# Side-chain swaps in an antibody Fv against an MbcA/ParS/Xre antitoxin

The surface covered by this antibody Fv consisted of a short loop and one face of a neighboring helix on an MbcA/ParS/Xre antitoxin family protein from Burkholderiales. All structures and effects on binding below are computed estimates, and none was measured.

Target sequence: MLNSRDPKKEQLAALRAEVVRMVAESGNPEGFDPDSWLQQWLSSPNPALGNRQPDSLLDSPDGFQDVLDVLRSMQSGAYR

Starting Fv: VH: DVQLQESGPSLVKPSQTLSLTCSVTGDPSTVVVLSWIRKFPGNRLEYMGYVNSDGNTNYNPSLKSRISITRDTSKNQYYLDLNSVTTEDTATYYCANGSFNYWGQGTLVTVSA VL: DIVLTQSPATLSVTPGNSVSLSCRASQSISKILHWYQQKSHESPRLLIKYASRLMSGIPSRFSGSGSGTDFTLSINSVETEDFGMYFCQQVKSWPLTFGGGTKLEIK

Modelled complex:
């Protein structure tokens, strides 16, 4: 079992939980693969993050919060 | 900490190319995306474009035929070239990082015959 | 392009009073909006990211709210150092755009 003091692992788990929650509330959860979706999303430059890849931001508290804010906006900002 | 500083000419003649440099000092690893922004007389701000760590760029469509943003990774410098300037390009030019929490001091460029 | 309309253009206030500055987007931008302060002869200072997240080092009298098209920057008990220009910026859609600004001045 991995050490709970690995902050990137804990941050990834938090992002995964958020994706699962958002899809259950607002999307079609059947057939959805949150791990595959999140891997692709984290590696893709995002305009709302200054066109940075989200996975490059997870190592700092401010960067992680930026990623989380952008991820949550996909639910609250009327589905794009 | 990181520091950004713009440099270049303060006066450019119409039809010439405006060329500016943004120098990054301190911890340059915190600058993954470098943006250029300008402020016109009358306090209007315009986002001009960016370059990222892979060298990929995106430009404001209003400038796309005239703008080039490049970088020199060995010097931690970023460059703005704006071709065919007119007096309407008179502005204070800023560089900023991708999260917009670090800005240079800005440099006023006047375009005048 | 997404147009951001800031109102009022100028807001006169006596220090100690509270104010609200408006930013309205021409289409929904979710919460993907930043607020800046800019004083004379200075660079813009990022106050708030993503509509409501206050940046480190910014006094707690500043707060942000809103989603969709209507956003507010609030300053509780304005202090003399708060006078200057305030800009909103959307970072939802390319090209990124700024509002026209609100000047906060002493009454």
């Amino acid at each position: 079992m991995l050490n709970s003091r690995d902050p990137k692992k804990e941050q990834l788990a938090a992002l995964r939980a958020e994706v699962v929650r958002m899809v259950a509330e607002s999307g079609n959860p059947e057939g959805f693969d949150p791990d595959s979706w999140l891997q692709q999303w984290l590696s893709s430059p995002n305009p709302a993050l200054g066109n940075r890849q989200p996975d490059s931001l997870l190592d700092s508290p401010d960067g992680f919060q930026d990623v989380l804010d952008v991820l949550r906006s996909m639910q609250s900002g009327a589905y794009r | 900490d990181v520091q950004l500083q713009e440099s270049g000419p303060s006066l450019v003649k119409p039809s010439q190319t405006l060329s500016l440099t943004c120098s990054v000092t301190g911890d340059p690893s915190t600058v993954v995306v470098l943006s250029w922004i300008r402020k016109f007389p009358g306090n209007r701000l315009e986002y001009m474009g960016y370059v990222n760590s892979d060298g990929n760029t995106n430009y404001n469509p209003s400038l796309k035929s005239r703008i080039s943003i490049t970088r020199d990774t060995s010097k931690n410098q970023y460059y703005l070239d704006l071709n065919s300037v007119t007096t309407e390009d008179t502005a204070t030019y800023y560089c900023a990082n991708g999260s917009f929490n670090y800005w240079g001091q800005g440099t006023l460029v006047t375009v005048s015959a | 392009d997404i147009v951001l309309t800031q109102s009022p253009a100028t807001l006169s206030v006596t220090p100690g009073n509270s104010v609200s500055l408006s930013c309205r987007a021409s289409q929904s931008i979710s919460k993907i909006l930043h607020w800046y302060q800019q004083k004379s002869h200075e660079s813009p200072r990022l106050l708030i990211k993503y509509a409501s997240r206050l940046m480190s080092g910014i006094p707690s009298r500043f707060s942000g709210s809103g989603s969709g098209t209507d956003f507010t920057l609030s300053i509780n008990s304005v202090e003399t150092e708060d006078f200057g220009m305030y800009f909103c910026q959307q970072v939802k859609s390319w090209p990124l755009t700024f509002g026209g600004g609100t000047k906060l001045e002493i009454k």

Numbering runs sequentially along each chain, and binder residues are labeled VH or VL. The target's loop spanned P47 to R52, and its helix presented Q65, D66, D69, V70 and S73. At the outset, VH met the loop at N51 and R52, while VL lay across A48 and the helix. Each variant was made from the best design so far, called the current lead, and compared with it.

## VL S30->N

VL S30->N was expected to leave binding about as it was. The serine, in CDR-L1, rested against target S73, and asparagine did the same. VL Y50 also picked up contact with target A48, without evident benefit. The starting design remained the current lead.

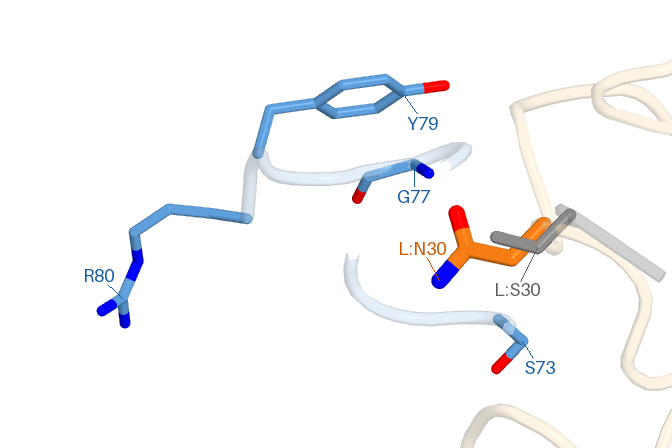
VL S30->N is shown near target S73, G77, Y79 and R80, with the old side chain in gray, the new one in orange and the target's residues in blue. Here and below, any dashes link polar atoms that lie close in one sampled model; the text goes by what most predictions agree on, which may be fewer bonds.

## VL I32->L

With VL I32->L in place, the current lead was outperformed in predicted binding. This CDR-L1 isoleucine had touched target A48, V70 and S73, whereas leucine touched only A48 and S73. Leucine branches one carbon farther from the backbone, so a more comfortable fit may have outweighed the lost contact. The swap was carried forward.

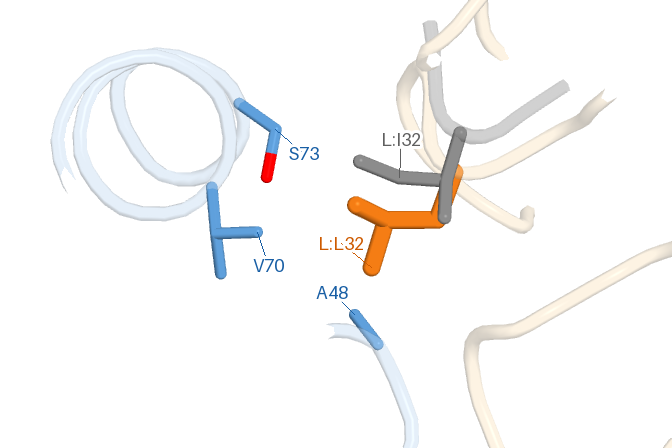
VL I32->L is shown with target A48, V70 and S73.

## VL L32->T

VL L32->T was expected to lower affinity for the target sharply. Threonine retained the contact with target A48 but no longer reached S73. Shorter and more polar than leucine, it probably filled the space between loop and helix poorly. Leucine was retained.

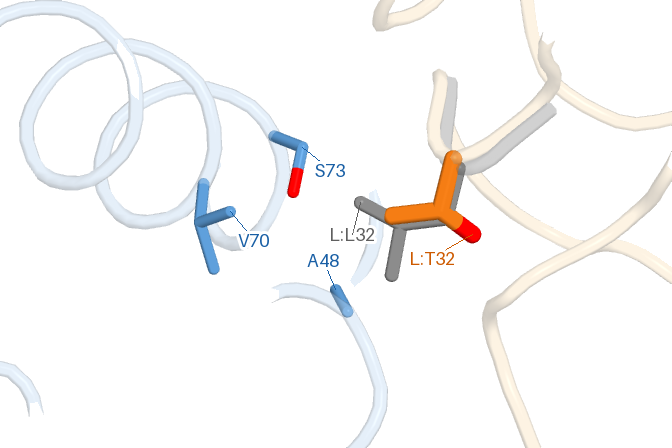
VL L32->T is shown with target A48, V70 and S73.

## VL L96->K

The modeling suggested that VL L96->K greatly loosened binding. The CDR-L3 leucine had only grazed target P47, yet with lysine the complex could not be placed reliably. One possible reason is the cost of burying a charge where CDR-L3 usually meets VH. The swap was discarded.

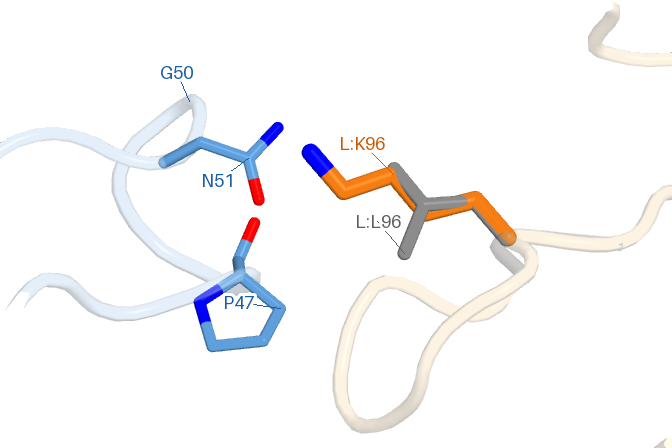
VL L96->K, laid onto the earlier design's pose, is shown with target P47, G50 and N51.

## VH V33->P

With VH V33->P, predicted binding held roughly steady. In the current lead, this CDR-H1 valine brushed target G50 and R52. Proline sat more firmly against N51 and R52, but neighboring VH V32 lost its own contact with R52. Gain and loss may have canceled, and valine stayed.

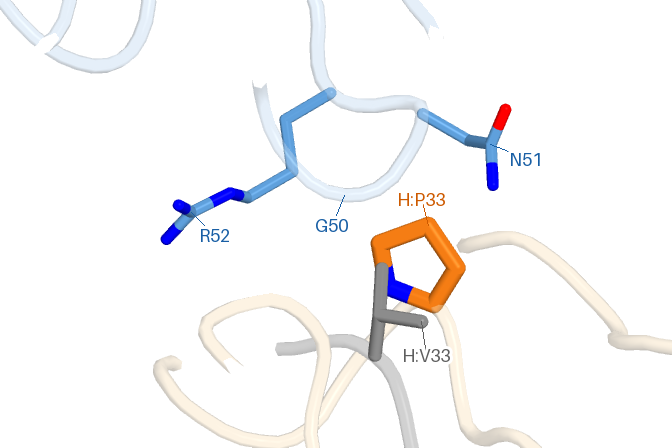
VH V33->P is shown with target G50, N51 and R52.

## VL S30->M + VL Y50->N

VL S30->M + VL Y50->N was expected to weaken binding severely, and no dependable pose emerged. In the current lead, the serine hydrogen-bonded to the backbone of target S73. The CDR-L2 tyrosine bonded to the backbone of target A48 and lay against A48, D66, D69 and V70. Losing that broad ring was a plausible cause, although the effects of the two swaps could not be separated. Neither was kept.

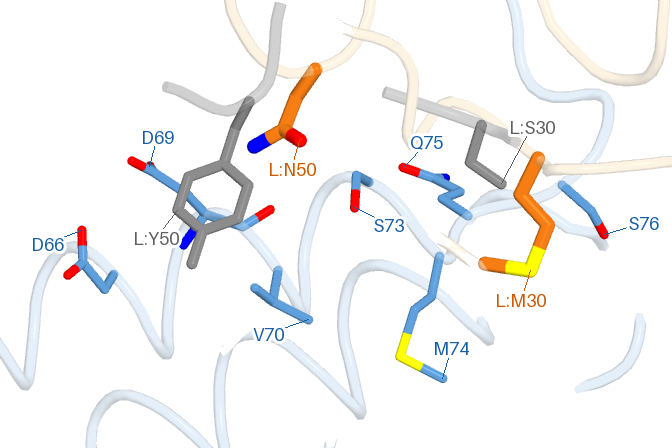
VL S30->M + VL Y50->N is shown with target D66, D69, V70, S73 and M74.

## VL Y50->F

Against VL Y50->F, the current lead remained the better predicted binder. Phenylalanine preserved the ring's contacts with target D66, D69 and V70 but lost both the hydrogen bond and the packing at A48. Because the two side chains differ only by a hydroxyl, that group appeared to be a useful tether to the target's loop.

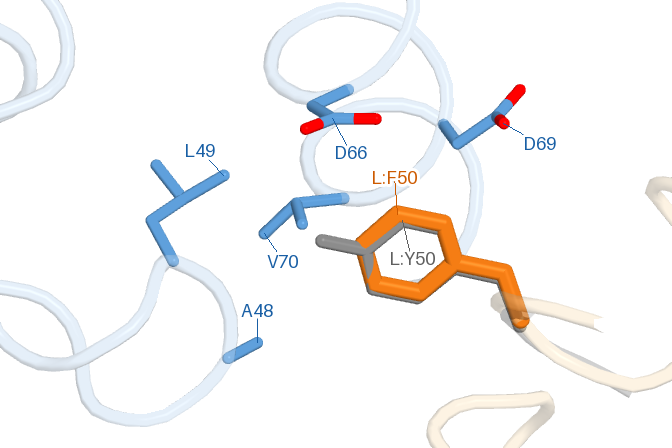
VL Y50->F is shown with target A48, L49, D66, D69 and V70.

## VL Y50->R

VL Y50->R was expected to reduce affinity. Arginine formed salt bridges with target D66 and D69 but gave up A48 and V70. Nearby VL R53 lost its hydrogen bond to target Q65 and its packing on Q65 and D66, while VH V33 and VH Y47 gained contacts with target N51.

VL K49 and VL R53 had paired with these aspartates from the start, so another positive charge probably added too little to replace the tyrosine's link between loop and helix. Tyrosine stayed.

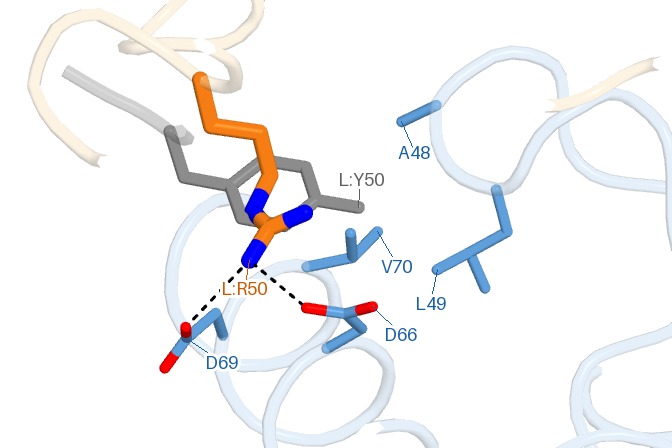
VL Y50->R is shown with target A48, L49, D66, D69 and V70.

## VL W94->L

The modeled complex suggested that VL W94->L tightened binding. Despite its size, the CDR-L3 tryptophan had made only glancing contact with target N51. Leucine settled against target P47, whose nonpolar ring is a natural partner for an aliphatic side chain. This variant became the current lead.

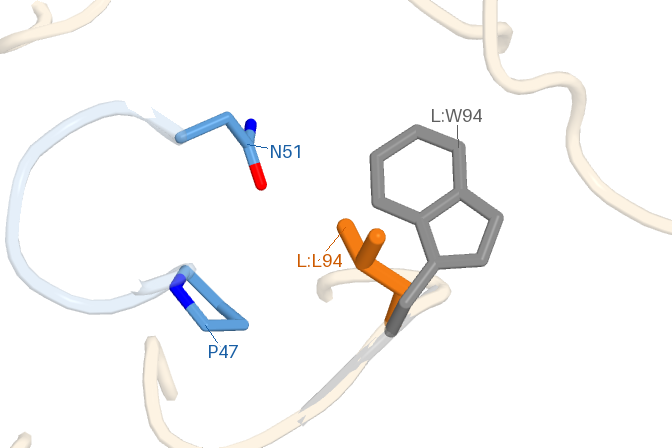
VL W94->L is shown with target P47 and N51.

## VL L94->V + VL L96->R

With VL L94->V + VL L96->R, predicted binding fell steeply, and the pose became uncertain. Both leucines had faced target P47, VL L94 closely and VL L96 marginally. The result resembled that of lysine at VL 96, which pointed toward the positive charge, but the shorter valine could also have contributed. Both leucines were retained.

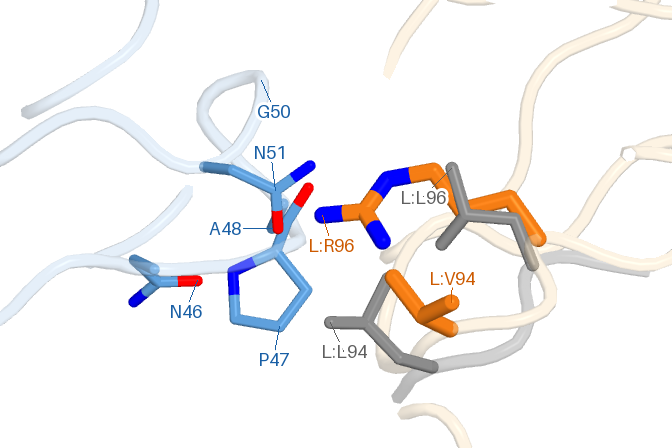
VL L94->V + VL L96->R, laid onto the earlier design's pose, is shown with target N46, P47, A48, G50 and N51.

## VL L32->Y + VL V91->A

VL L32->Y + VL V91->A was expected to weaken binding greatly, with no trustworthy complex to inspect. Both original residues had pressed on target A48. The leucine also touched S73, and the CDR-L3 valine formed a backbone-to-backbone hydrogen bond with A48. Alanine can make that bond too, so altered packing around A48 was the likelier explanation, though neither swap could be singled out. The pair was discarded.

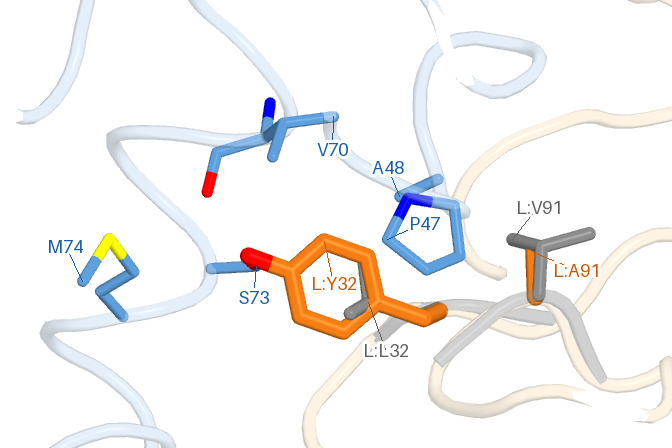
VL L32->Y + VL V91->A, laid onto the earlier design's pose, is shown with target P47, A48, V70, S73 and M74.

## VL S30->D + VL L94->S

VL S30->D + VL L94->S roughly matched the current lead as a predicted binder. Aspartate maintained the contact with target S73 and added a hydrogen bond to Q75. The new serine only skimmed target P47 and N51, where leucine had packed against P47. A gain may have offset a loss, or both effects may have been small. The current lead was unchanged.

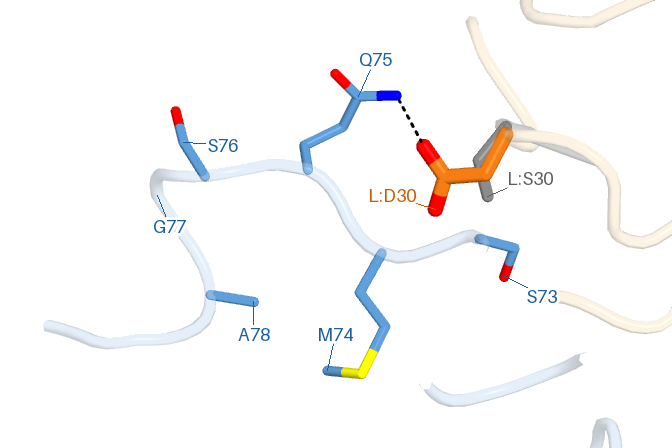
VL S30->D is shown with target S73, M74, Q75 and S76.

## VH V32->P + VH F100->L

VH V32->P + VH F100->L was expected to raise affinity. In CDR-H1, proline lay against target R52 just as valine had. In CDR-H3, neither phenylalanine nor leucine made lasting contact with the target. The contacts therefore did not explain the gain, which might have come from a stiffer loop or from packing within the Fv. Both swaps were carried forward, their separate contributions unknown.

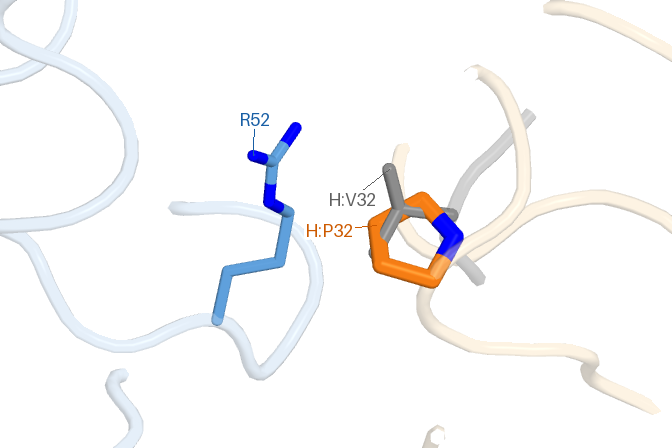
VH V32->P is shown with target R52.

## VL S30->D + VL L32->W

The modeled complex suggested that VL S30->D + VL L32->W loosened binding considerably. Tryptophan reached target V70 and M74 in addition to A48 and S73, and VL Y50 gained contact with A48. Aspartate, however, lost the serine's hydrogen bond to the S73 backbone and scarcely touched that residue.

Since aspartate had been tolerated in an earlier pair, crowding by tryptophan was a reasonable but unproven explanation. Touching more of the target did not ensure a better fit, and neither swap was kept.

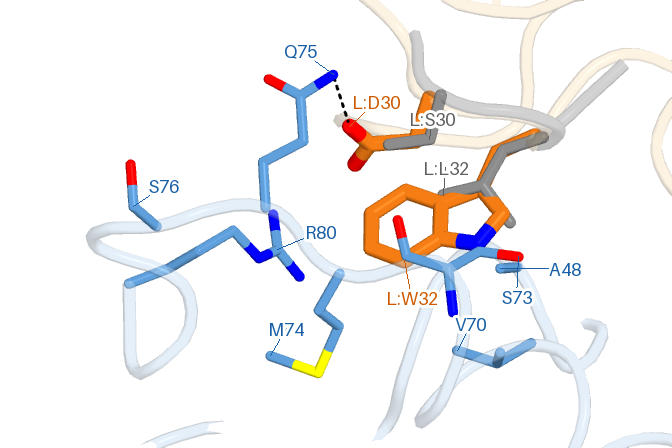
VL S30->D + VL L32->W is shown with target A48, V70, S73, M74 and Q75.

## VL L32->D

With VL L32->D, predicted binding dropped sharply, and the Fv had no reliable placement. Leucine had covered target A48 and S73. A carboxylate there would presumably lose its surrounding water without finding a positive partner, on a surface that already carried D66 and D69. Leucine stayed.

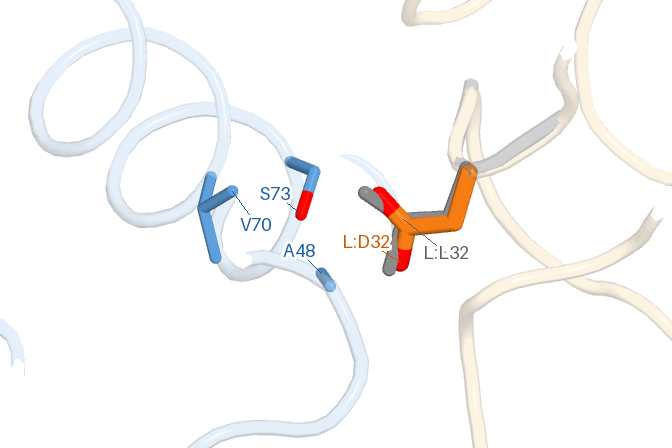
VL L32->D, laid onto the earlier design's pose, is shown with target A48, V70 and S73.

## VL S30->T

VL S30->T was expected to make little difference to binding. Threonine still rested on target S73 but lacked the serine's hydrogen bond to its backbone. That bond had come and gone among the models even with serine present, and it apparently contributed little. Serine was retained.

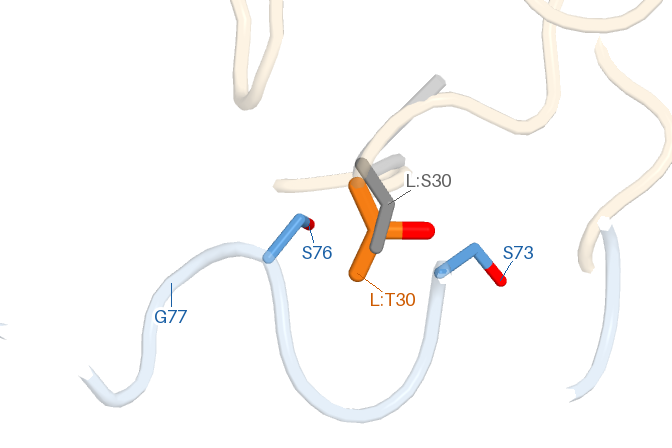
VL S30->T is shown with target S73, S76 and G77.

## VL S28->L

VL S28->L left the current lead essentially matched in predicted binding. Neither side chain at this CDR-L1 position held a steady contact with the target, so the added nonpolar surface probably had nothing to bury against. The swap was not adopted.

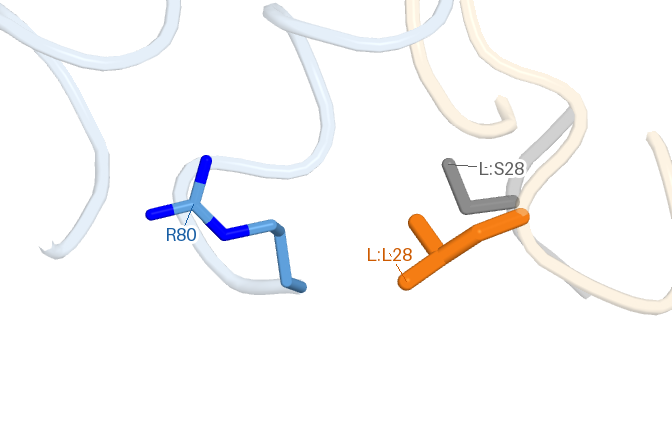
VL S28->L is shown with target R80.

## The resulting design

The best design overall carried VL I32->L + VL W94->L + VH V32->P + VH F100->L. It was predicted to bind far better than the starting Fv, and its interface was modeled with confidence.

Final Fv: VH: DVQLQESGPSLVKPSQTLSLTCSVTGDPSTVPVLSWIRKFPGNRLEYMGYVNSDGNTNYNPSLKSRISITRDTSKNQYYLDLNSVTTEDTATYYCANGSLNYWGQGTLVTVSA VL: DIVLTQSPATLSVTPGNSVSLSCRASQSISKLLHWYQQKSHESPRLLIKYASRLMSGIPSRFSGSGSGTDFTLSINSVETEDFGMYFCQQVKSLPLTFGGGTKLEIK

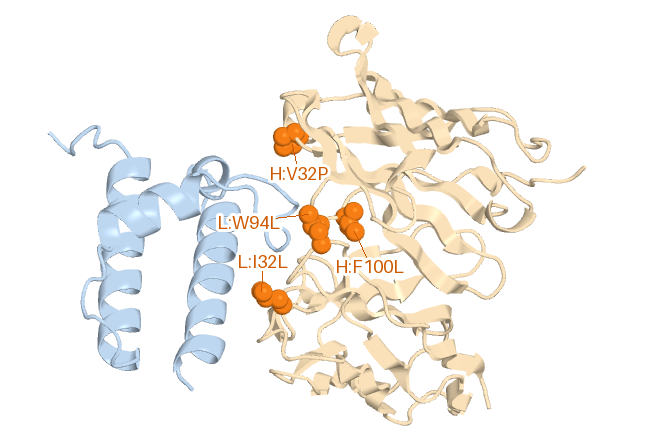
The whole final complex is shown with the target in pale blue, the binder in pale orange and the side chains that differ from the start as orange spheres.

## What the predictions favored for this target

The predictions favored a close fit around target A48. VL 32 did best as leucine, a medium nonpolar side chain spanning A48 and S73. VL 50 did best as tyrosine, with its ring on the helix and its hydroxyl on the A48 backbone. VL V91 added packing and a backbone hydrogen bond to A48, and at VL 94, leucine against target P47 was preferred to tryptophan.

Around this center, VL K49 and VL R53 supplied positive charge for the target's aspartates, while VH V33, VH Y47 and VH Y50 met target N51. Of these, only VH V33 was varied, and it tolerated proline. VH P32, against target R52, was favored as a pair with VH L100. VL 28 accepted leucine, and VL 30 accepted small polar residues, without predicted gain.

The changes to avoid were a short polar or acidic residue at VL 32, loss of the tyrosine at VL 50, and positive charge at VL 96. Large aromatics at VL 32 also looked unfavorable, although they were tried only alongside other swaps.